The target was a DUF1127 domain-containing protein from Kocuria, used here with this sequence: MTDPAGGSLAVPERPAGADPTVLVPDDPFPDDLMELPLLALQVLHSRLCRQLEREHRTPGGPHPLTRDRLQDVGVELDSRLIA

The starting design was a minibinder of 68 residues: SSRKRRAVREYIEELREYDPDLADQLEEILRENPDDEELWDEAYRAIRSGRVDPYQLVKMLRARVAAR

Here is the predicted structure of the unmutated complex.
């Protein structure tokens, strides 16, 4: 059941070509990392790492937003391991 | 060792809800090496540490298999 707002017309716009193994700068990013389960946070981290690897292979180099997001996720992960 | 393998399999099934491609890759690596107890132990330790994301885990296990 994927109709929380009855926005069924947006379904054809699903990013069918989107690669779910990465997180591009245009992808939505959680507002509060502290609310994520550990595994979800680790998956998010993995997607950012894969995206950064791709950006390093691209002329122009890594996107600043990808680097900032990876840092934020890394900080949250580190805070949980220390606790 | 059977408790460790169960823990690894449970992790894979949880991962599948978030990233089915990585879950499939982990499962395949372990299924192809059923008698490699050190591989299963390494997977278990990495998962339990909380310091290794699932992409890093796949890369780490593949590197160990290739080094054999």
């Amino acid at each position: 059941m994927t109709d929380p707002a009855g926005g069924s017309l947006a379904v054809p716009e699903r990013p069918a070509g989107a690669d779910p193994t990465v997180l591009v700068p245009d992808d939505p990013f959680p507002d509060d990392l502290m609310e994520l389960p550990l595994l979800a946070l680790q998956v998010l981290h993995s997607r950012l790492c894969r995206q950064l690897e791709r950006e390093h292979r691209t002329p122009g180099g890594p996107h600043p937003l990808t680097r900032d997001r990876l840092q934020d996720v890394g900080v949250e992960l580190d805070s949980r391991l220390i606790a | 060792s059977s408790r460790k393998r169960r823990a690894v399999r449970e992790y894979i099934e949880e991962l599948r809800e978030y990233d089915p491609d990585l879950a499939d890759q982990l499962e395949e690596i372990l299924r192809e090496n059923p008698d490699d107890e050190e591989l299963w132990d390494e997977a278990y330790r990495a998962i339990r540490s909380g310091r290794v994301d699932p992409y890093q885990l796949v890369k780490m296990l593949r590197a160990r298999v290739a080094a054999r």

The site lay mainly along a target helix, running from a hydrophobic patch (Leu38, Leu39, Ala40 and Val43) past the polar Gln42, His45 and Ser46 to the charged Arg47, Arg50 and Glu53. The target's Leu81 and a loop carrying Pro20 and Thr21 bordered it. All structures and outcomes described here were predicted, and none rests on a binding measurement.

At the start, Tyr11, Glu14, Leu15 and Tyr18 of the binder's first helix gathered around target Leu39. A binder loop carrying Gly50, Arg51 and Asp53 met target Gln42, His45, Ser46 and Leu81, while Pro54, Tyr55 and Lys59 of the fourth helix followed the target from Gln42 to Glu53. Each candidate carried substitutions in the binder and was compared with the baseline, the best design up to that point.

The first candidate, D21N in the second helix, performed about as well as the baseline in silico and was not kept. Aspartate and asparagine both only grazed target Thr21 and Arg50, so the charge at this position seemed to matter little.

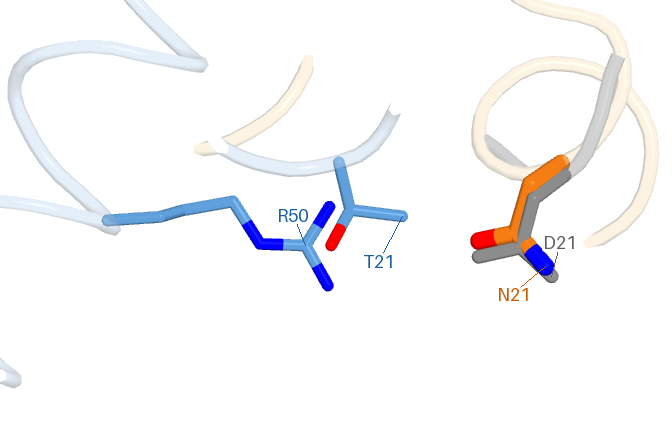
D21N beside target Thr21 and Arg50, with the old side chain in gray, the new one in orange and target residues in blue. Only one of the repeated predictions is pictured each time, with dashes for its possible hydrogen bonds; the discussion ignores those that don't recur across predictions.

E14K, in the first helix, also left performance in silico essentially unchanged, and the baseline stood. Glutamate had rested against target Leu39, which lysine only brushed. Leucine offers no partner for either charge, which may explain why the reversal was tolerated.

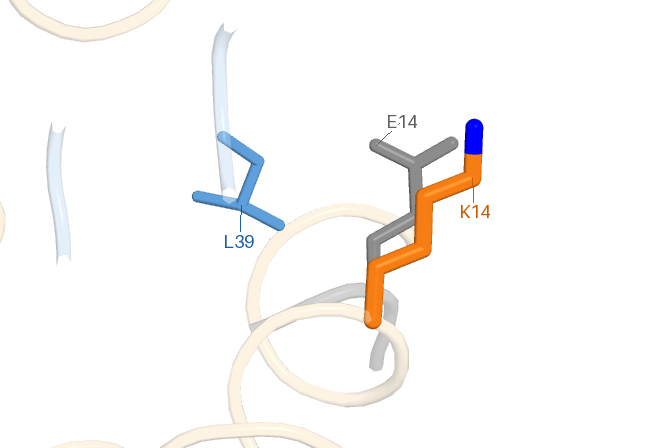
E14K shown with target Leu39.

Pairing E14K with the loop substitution D19N gave a candidate that underperformed the baseline in silico by a wide margin. Binder Asp19 had lain at the fringe of target Val43 and Arg47, but the variant could not be placed reliably. Since E14K alone was neutral, suspicion fell on Asn19 or the combination, although the contacts supplied no mechanism.

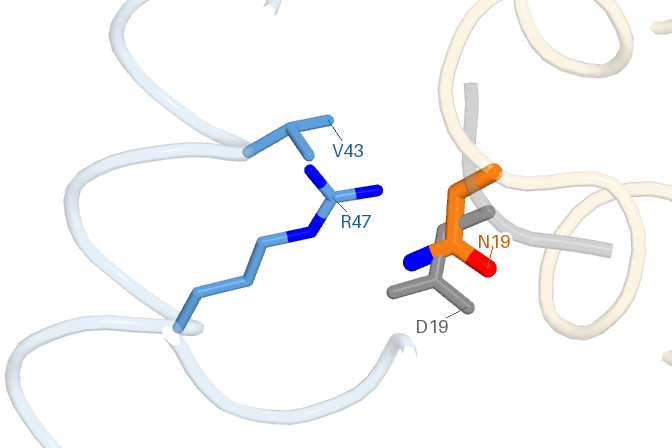
D19N shown with target Val43 and Arg47.

D21E and L22W, together in the second helix, outperformed the starting design in silico and gave a new baseline. Binder Leu22 had scarcely reached target Ser46 and Arg50, whereas tryptophan lay against both and against Thr21. Binder Glu21 reached target Pro20, though near the like charge of target Asp19. Elsewhere, binder Asp53 and the backbone of Tyr55 gained hydrogen bonds to target Ser46. The broad indole plausibly filled open space, but this candidate could not separate the two substitutions.

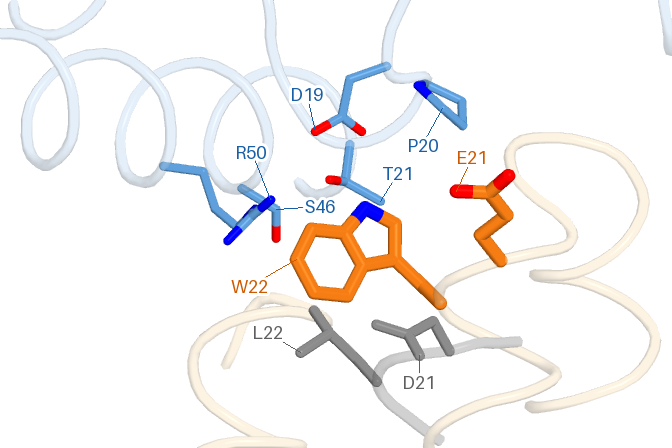
L22W and D21E among target Asp19, Pro20, Thr21, Ser46 and Arg50.

With V52Y in the loop and P54R at the start of the fourth helix, the design heavily underperformed in silico. Binder Val52 had only skimmed target Gln42, while Pro54 had sat against Gln42 and Val43. No dependable pose emerged for the variant. The larger side chains may have crowded the target helix, though neither could be blamed individually.

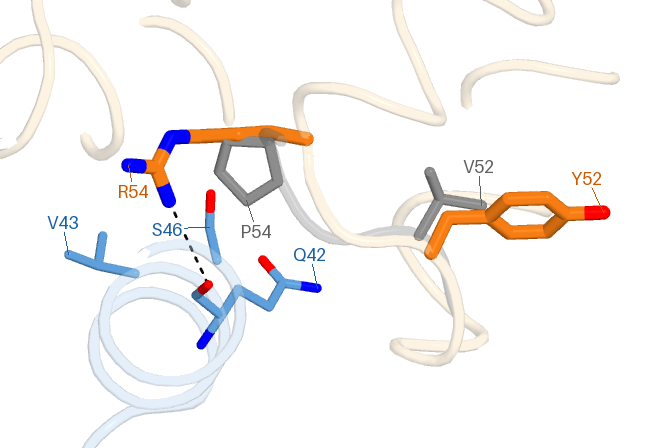
P54R and V52Y beside target Gln42, Val43 and Ser46.

The loop substitution G50N outperformed the baseline in silico and was carried forward. The backbone hydrogen bond to target Gln42 survived, and the new side chain leaned on target Leu38, probably supplying surface that glycine lacked. Binder Asp19 also settled against target Val43, and binder Glu21 against target Thr21.

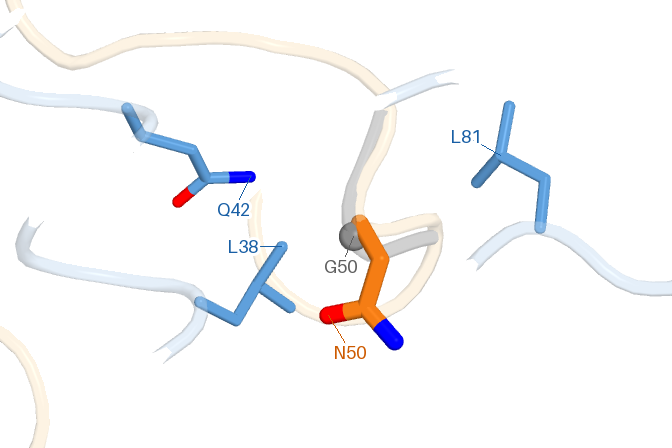
G50N with target Leu38, Gln42 and Leu81.

P54A came out roughly level with the baseline in silico, so proline stayed. Alanine lost proline's contact with target Gln42 and found no lasting replacement, and the binder shifted. Binder residues 19, 21 and 22 each lost some packing, while Tyr18 gained target Val43 and Asn50 reached target Leu81 and the backbone of Leu77. These changes may have cancelled out.

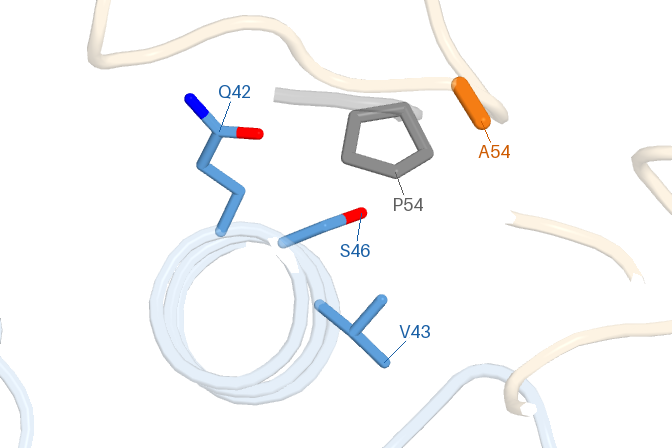
P54A facing target Gln42, Val43 and Ser46.

At the same position, P54V underperformed severely in silico. Valine gave up target Gln42 and hardly met Ser46. The binder shifted again, forming new contacts through its loop, but this time its Leu15 came away from target Leu39. Given that alanine was tolerated, valine's branching close to the backbone seemed a likelier problem than the absence of proline.

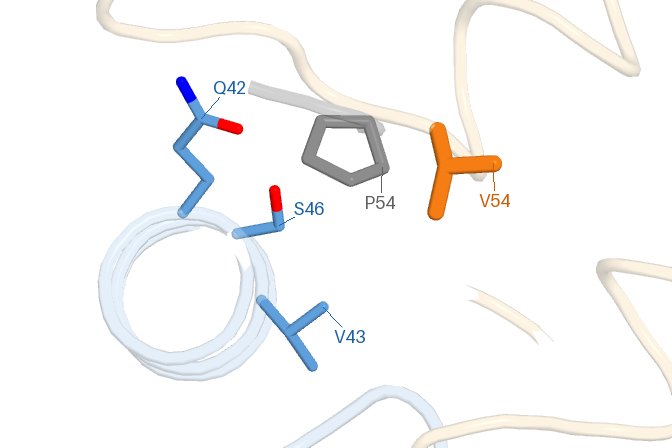
P54V facing target Gln42, Val43 and Ser46.

The next candidate, Y11N in the first helix, greatly underperformed the baseline in silico. The tyrosine had covered target Leu39, and with asparagine the binder had no well-defined placement. A short polar amide was presumably a poor replacement beside that leucine.

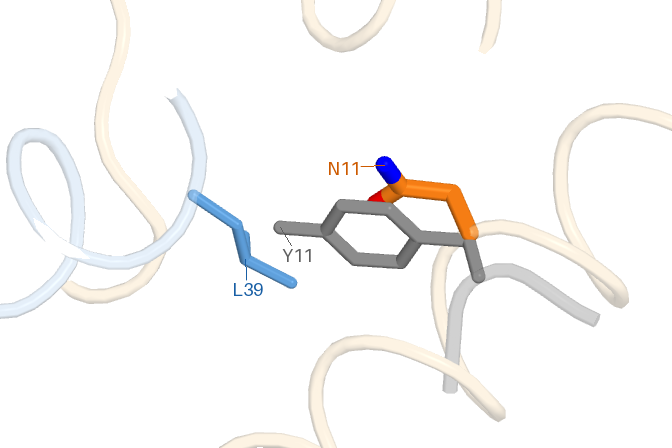
Y11N next to target Leu39.

Y11L combined with N50Y likewise underperformed by a large margin in silico. In the baseline, binder Tyr11 had met target Leu39, and binder Asn50 had met Leu38 and Gln42. The variant's pose was too uncertain to show what replaced these contacts, and either substitution could have been responsible.

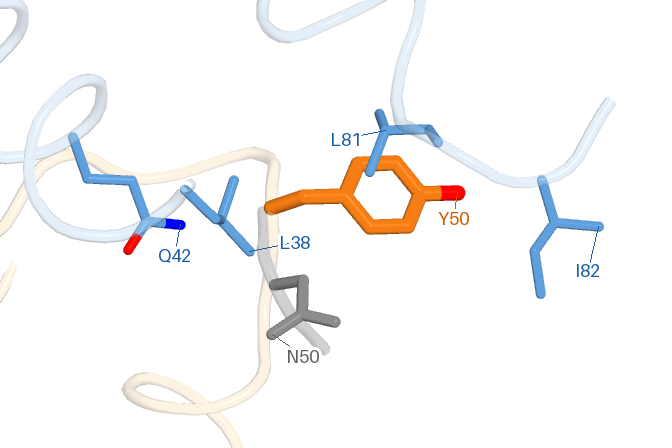
N50Y, overlaid on the earlier design's pose, with target Leu38, Gln42, Leu81 and Ile82.

The loop pair R51G and D53N sharply underperformed the baseline in silico. Glycine all but lost arginine's contact with target Leu81, while asparagine preserved aspartate's hydrogen bonds to target His45 and Ser46. Among other rearrangements, binder Trp22 left Ser46. Lost packing, a more flexible loop and altered charges were all possible causes that this pair could not distinguish.

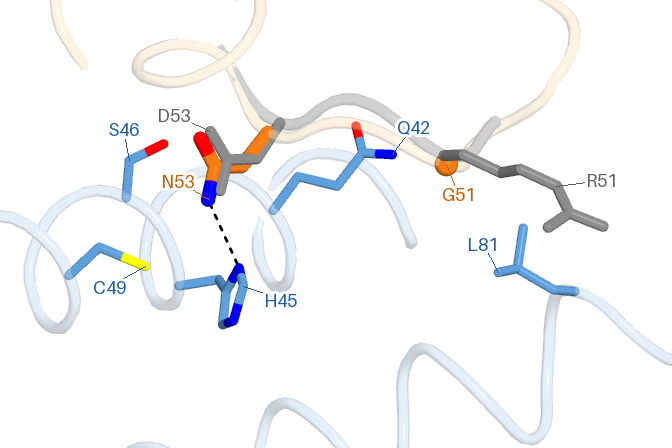
D53N and R51G with target Gln42, His45, Ser46, Cys49 and Leu81.

D19S, in the loop after the first helix, outperformed the baseline in silico and took its place. Serine remained against target Val43 but gave up aspartate's salt bridge to target Arg47, and the backbone of binder Tyr18 lost its hydrogen bond to that arginine. In exchange, binder Trp22 lay against Arg47, and Tyr18 and Pro54 against Val43. The smaller residue apparently allowed closer packing that was worth more than the ion pair. This also argued against lost charge alone explaining the earlier result with D19N.

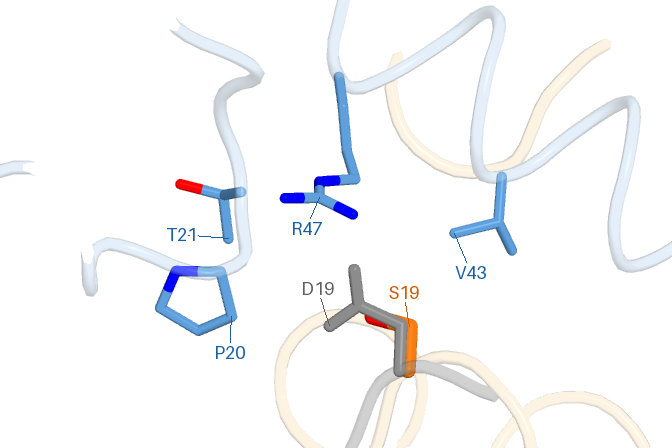
D19S among target Pro20, Thr21, Val43 and Arg47.

A candidate carrying Y18N and N50F underperformed this new baseline in silico. Binder Asn18 retained target Ala40 and Val43 and made a backbone hydrogen bond to Arg47, but no longer reached Leu39. Binder Phe50 kept asparagine's contacts and added target Leu81. Uncovering Leu39 was a plausible cost, although the two effects were not separated.

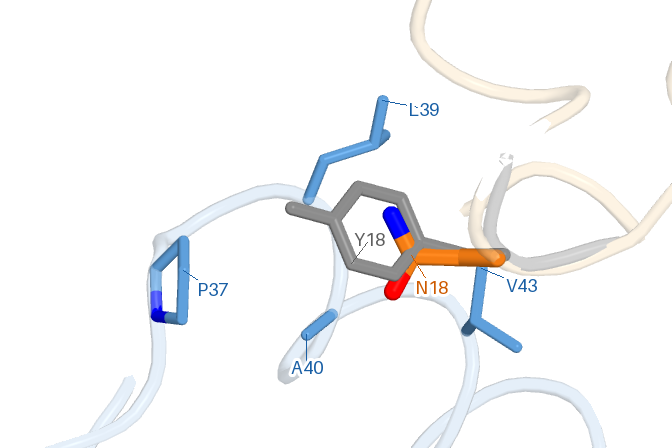
Y18N with target Pro37, Leu39, Ala40 and Val43.

The reversion W22L underperformed drastically in silico. Tryptophan had spanned target Thr21, Ser46, Arg47 and Arg50, whereas leucine made only glancing contact with Ser46 and Arg50. Binder Glu14 and Glu21 also lost packing, and a new salt bridge from Glu21 to target Arg50 did not compensate. This candidate isolated Trp22, suggesting that its large, flat ring suited the long arginine side chains in a way that leucine could not.

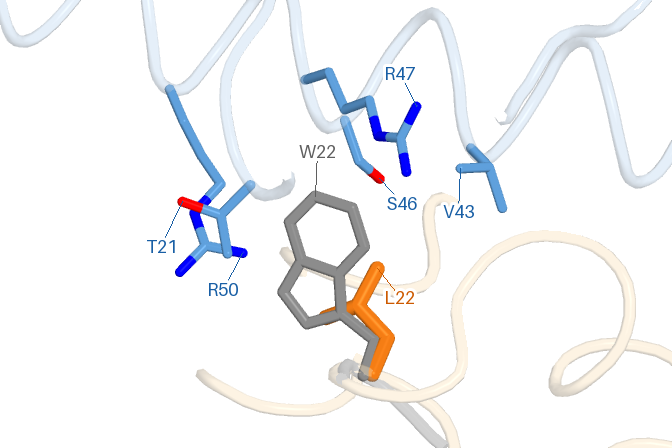
W22L with target Thr21, Val43, Ser46, Arg47 and Arg50.

Y55F, in the fourth helix, underperformed the baseline in silico. The ring still lay along target Ser46, Arg50 and Glu53, and even added Cys49, but the hydrogen bond to Glu53 disappeared with the hydroxyl. At this charged end of the site, the polar tip seemed more useful than extra packing.

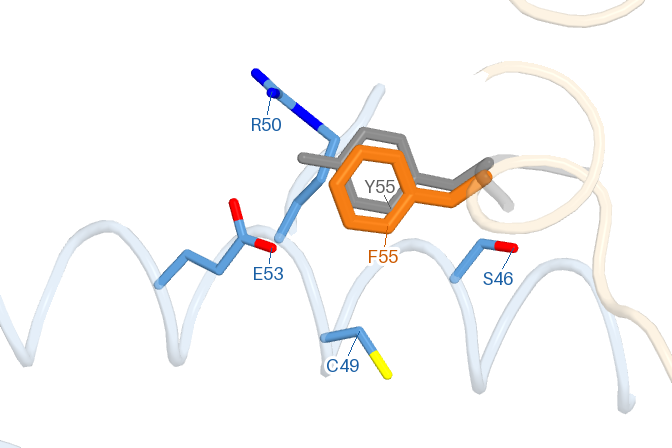
Y55F alongside target Ser46, Cys49, Arg50 and Glu53.

The same exchange in the first helix, Y11F, underperformed by a wide margin in silico. Both rings rested on target Leu39, so the contacts did not explain the loss. The result suggested that an aromatic ring alone was insufficient here, even though the baseline showed no hydrogen bond from this hydroxyl to the target.

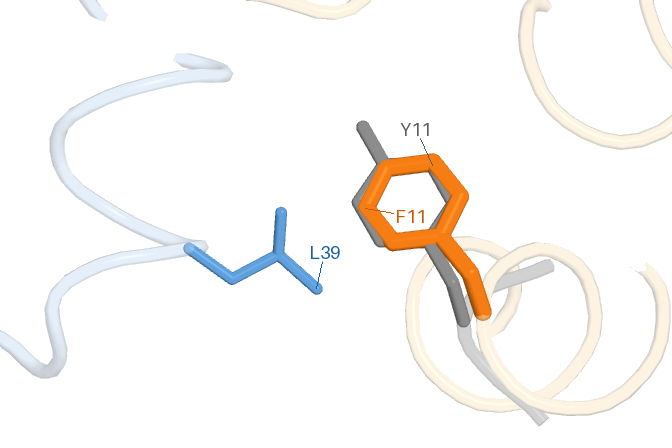
Y11F next to target Leu39.

With P54M, the candidate underperformed the baseline in silico. Methionine kept target Gln42 and traded Val43 for Ser46, and new hydrogen bonds appeared across the interface. However, binder Glu14 parted from target Leu39, Trp22 from target Arg50, and Asn50 from target Leu38. Accommodating the longer side chain seemed to cost packing elsewhere, consistent with a position that preferred compact residues.

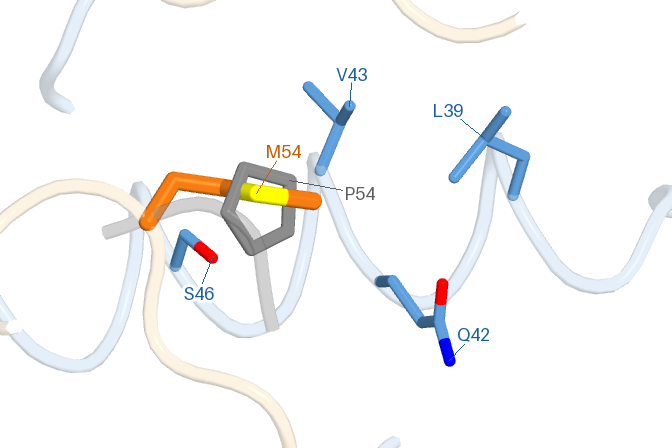
P54M with target Leu39, Gln42, Val43 and Ser46.

Y18N together with Y55Q greatly underperformed in silico, and no trustworthy pose was found. Binder Tyr18 had covered the hydrophobic patch, and Tyr55 had engaged target Ser46, Arg50 and Glu53. Removing both rings may have loosened both ends of the interface, with the share of each unknown.

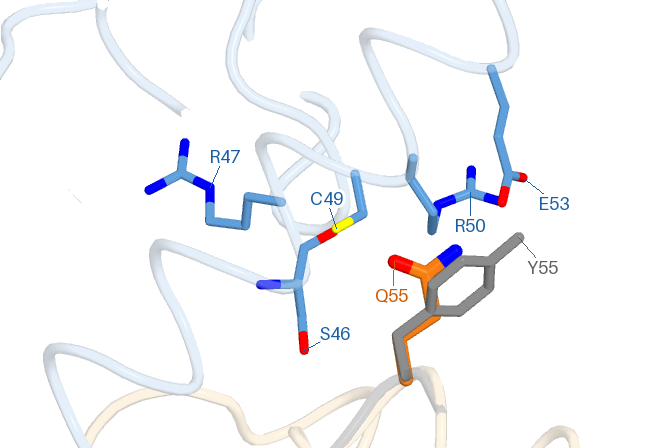
Y55Q, overlaid on the earlier design's pose, with target Ser46, Arg47, Cys49, Arg50 and Glu53.

Y18A on its own underperformed the baseline in silico. Alanine still touched target Val43 but fell short of Leu39 and Ala40. This supported the inference that tyrosine's value lay in its reach across the hydrophobic patch.

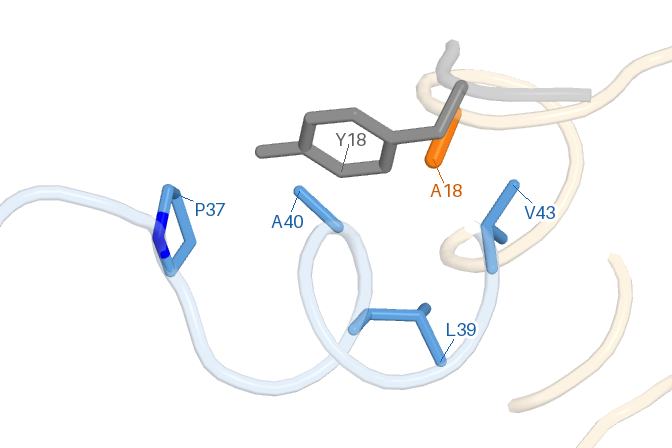
Y18A with target Pro37, Leu39, Ala40 and Val43.

The best design overall carried D19S, D21E, L22W and G50N. It far outperformed the starting design in silico, and its interface was predicted with confidence. Its sequence was: SSRKRRAVREYIEELREYSPEWADQLEEILRENPDDEELWDEAYRAIRSNRVDPYQLVKMLRARVAAR

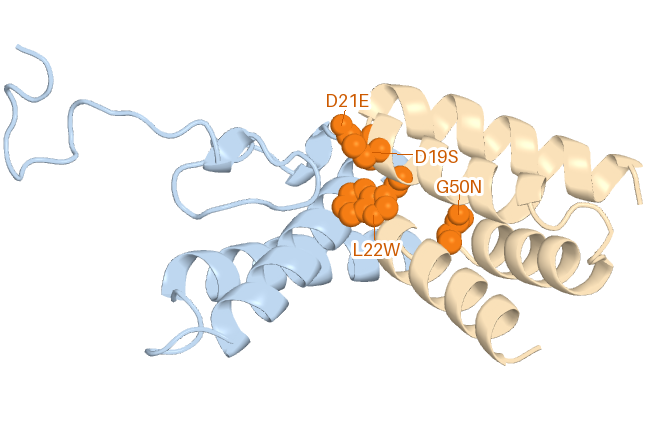
The whole final complex, with the target in pale blue, the binder in pale orange and the side chains that differ from the start as orange spheres.

Taken together, the predictions favored a binder that covered target Leu39, Ala40 and Val43 with its first helix, using Tyr11 and Tyr18 alongside Leu15. Even phenylalanine was a poor substitute at position 11, whereas position 14 tolerated lysine as a single substitution. Toward the target's charged end, they favored tryptophan at binder position 22, lying across Ser46, Arg47 and Arg50, and tyrosine at 55, offering its hydroxyl to target Glu53. Binder Lys59 formed a salt bridge with the same glutamate but was never varied.

Between these aromatic residues, the predictions favored modest side chains on the binder: serine at 19, asparagine at 50 against target Leu38, and proline at 54, where alanine was also tolerated. Binder Arg51 and Asp53, tested only as a pair, were best left in place. The changes to avoid were shrinking the aromatic residues, removing the hydroxyl of Tyr11 or Tyr55, and putting a branched or long side chain at 54. An added hydrogen bond or salt bridge did not improve the predicted outcome when it came at the expense of packing.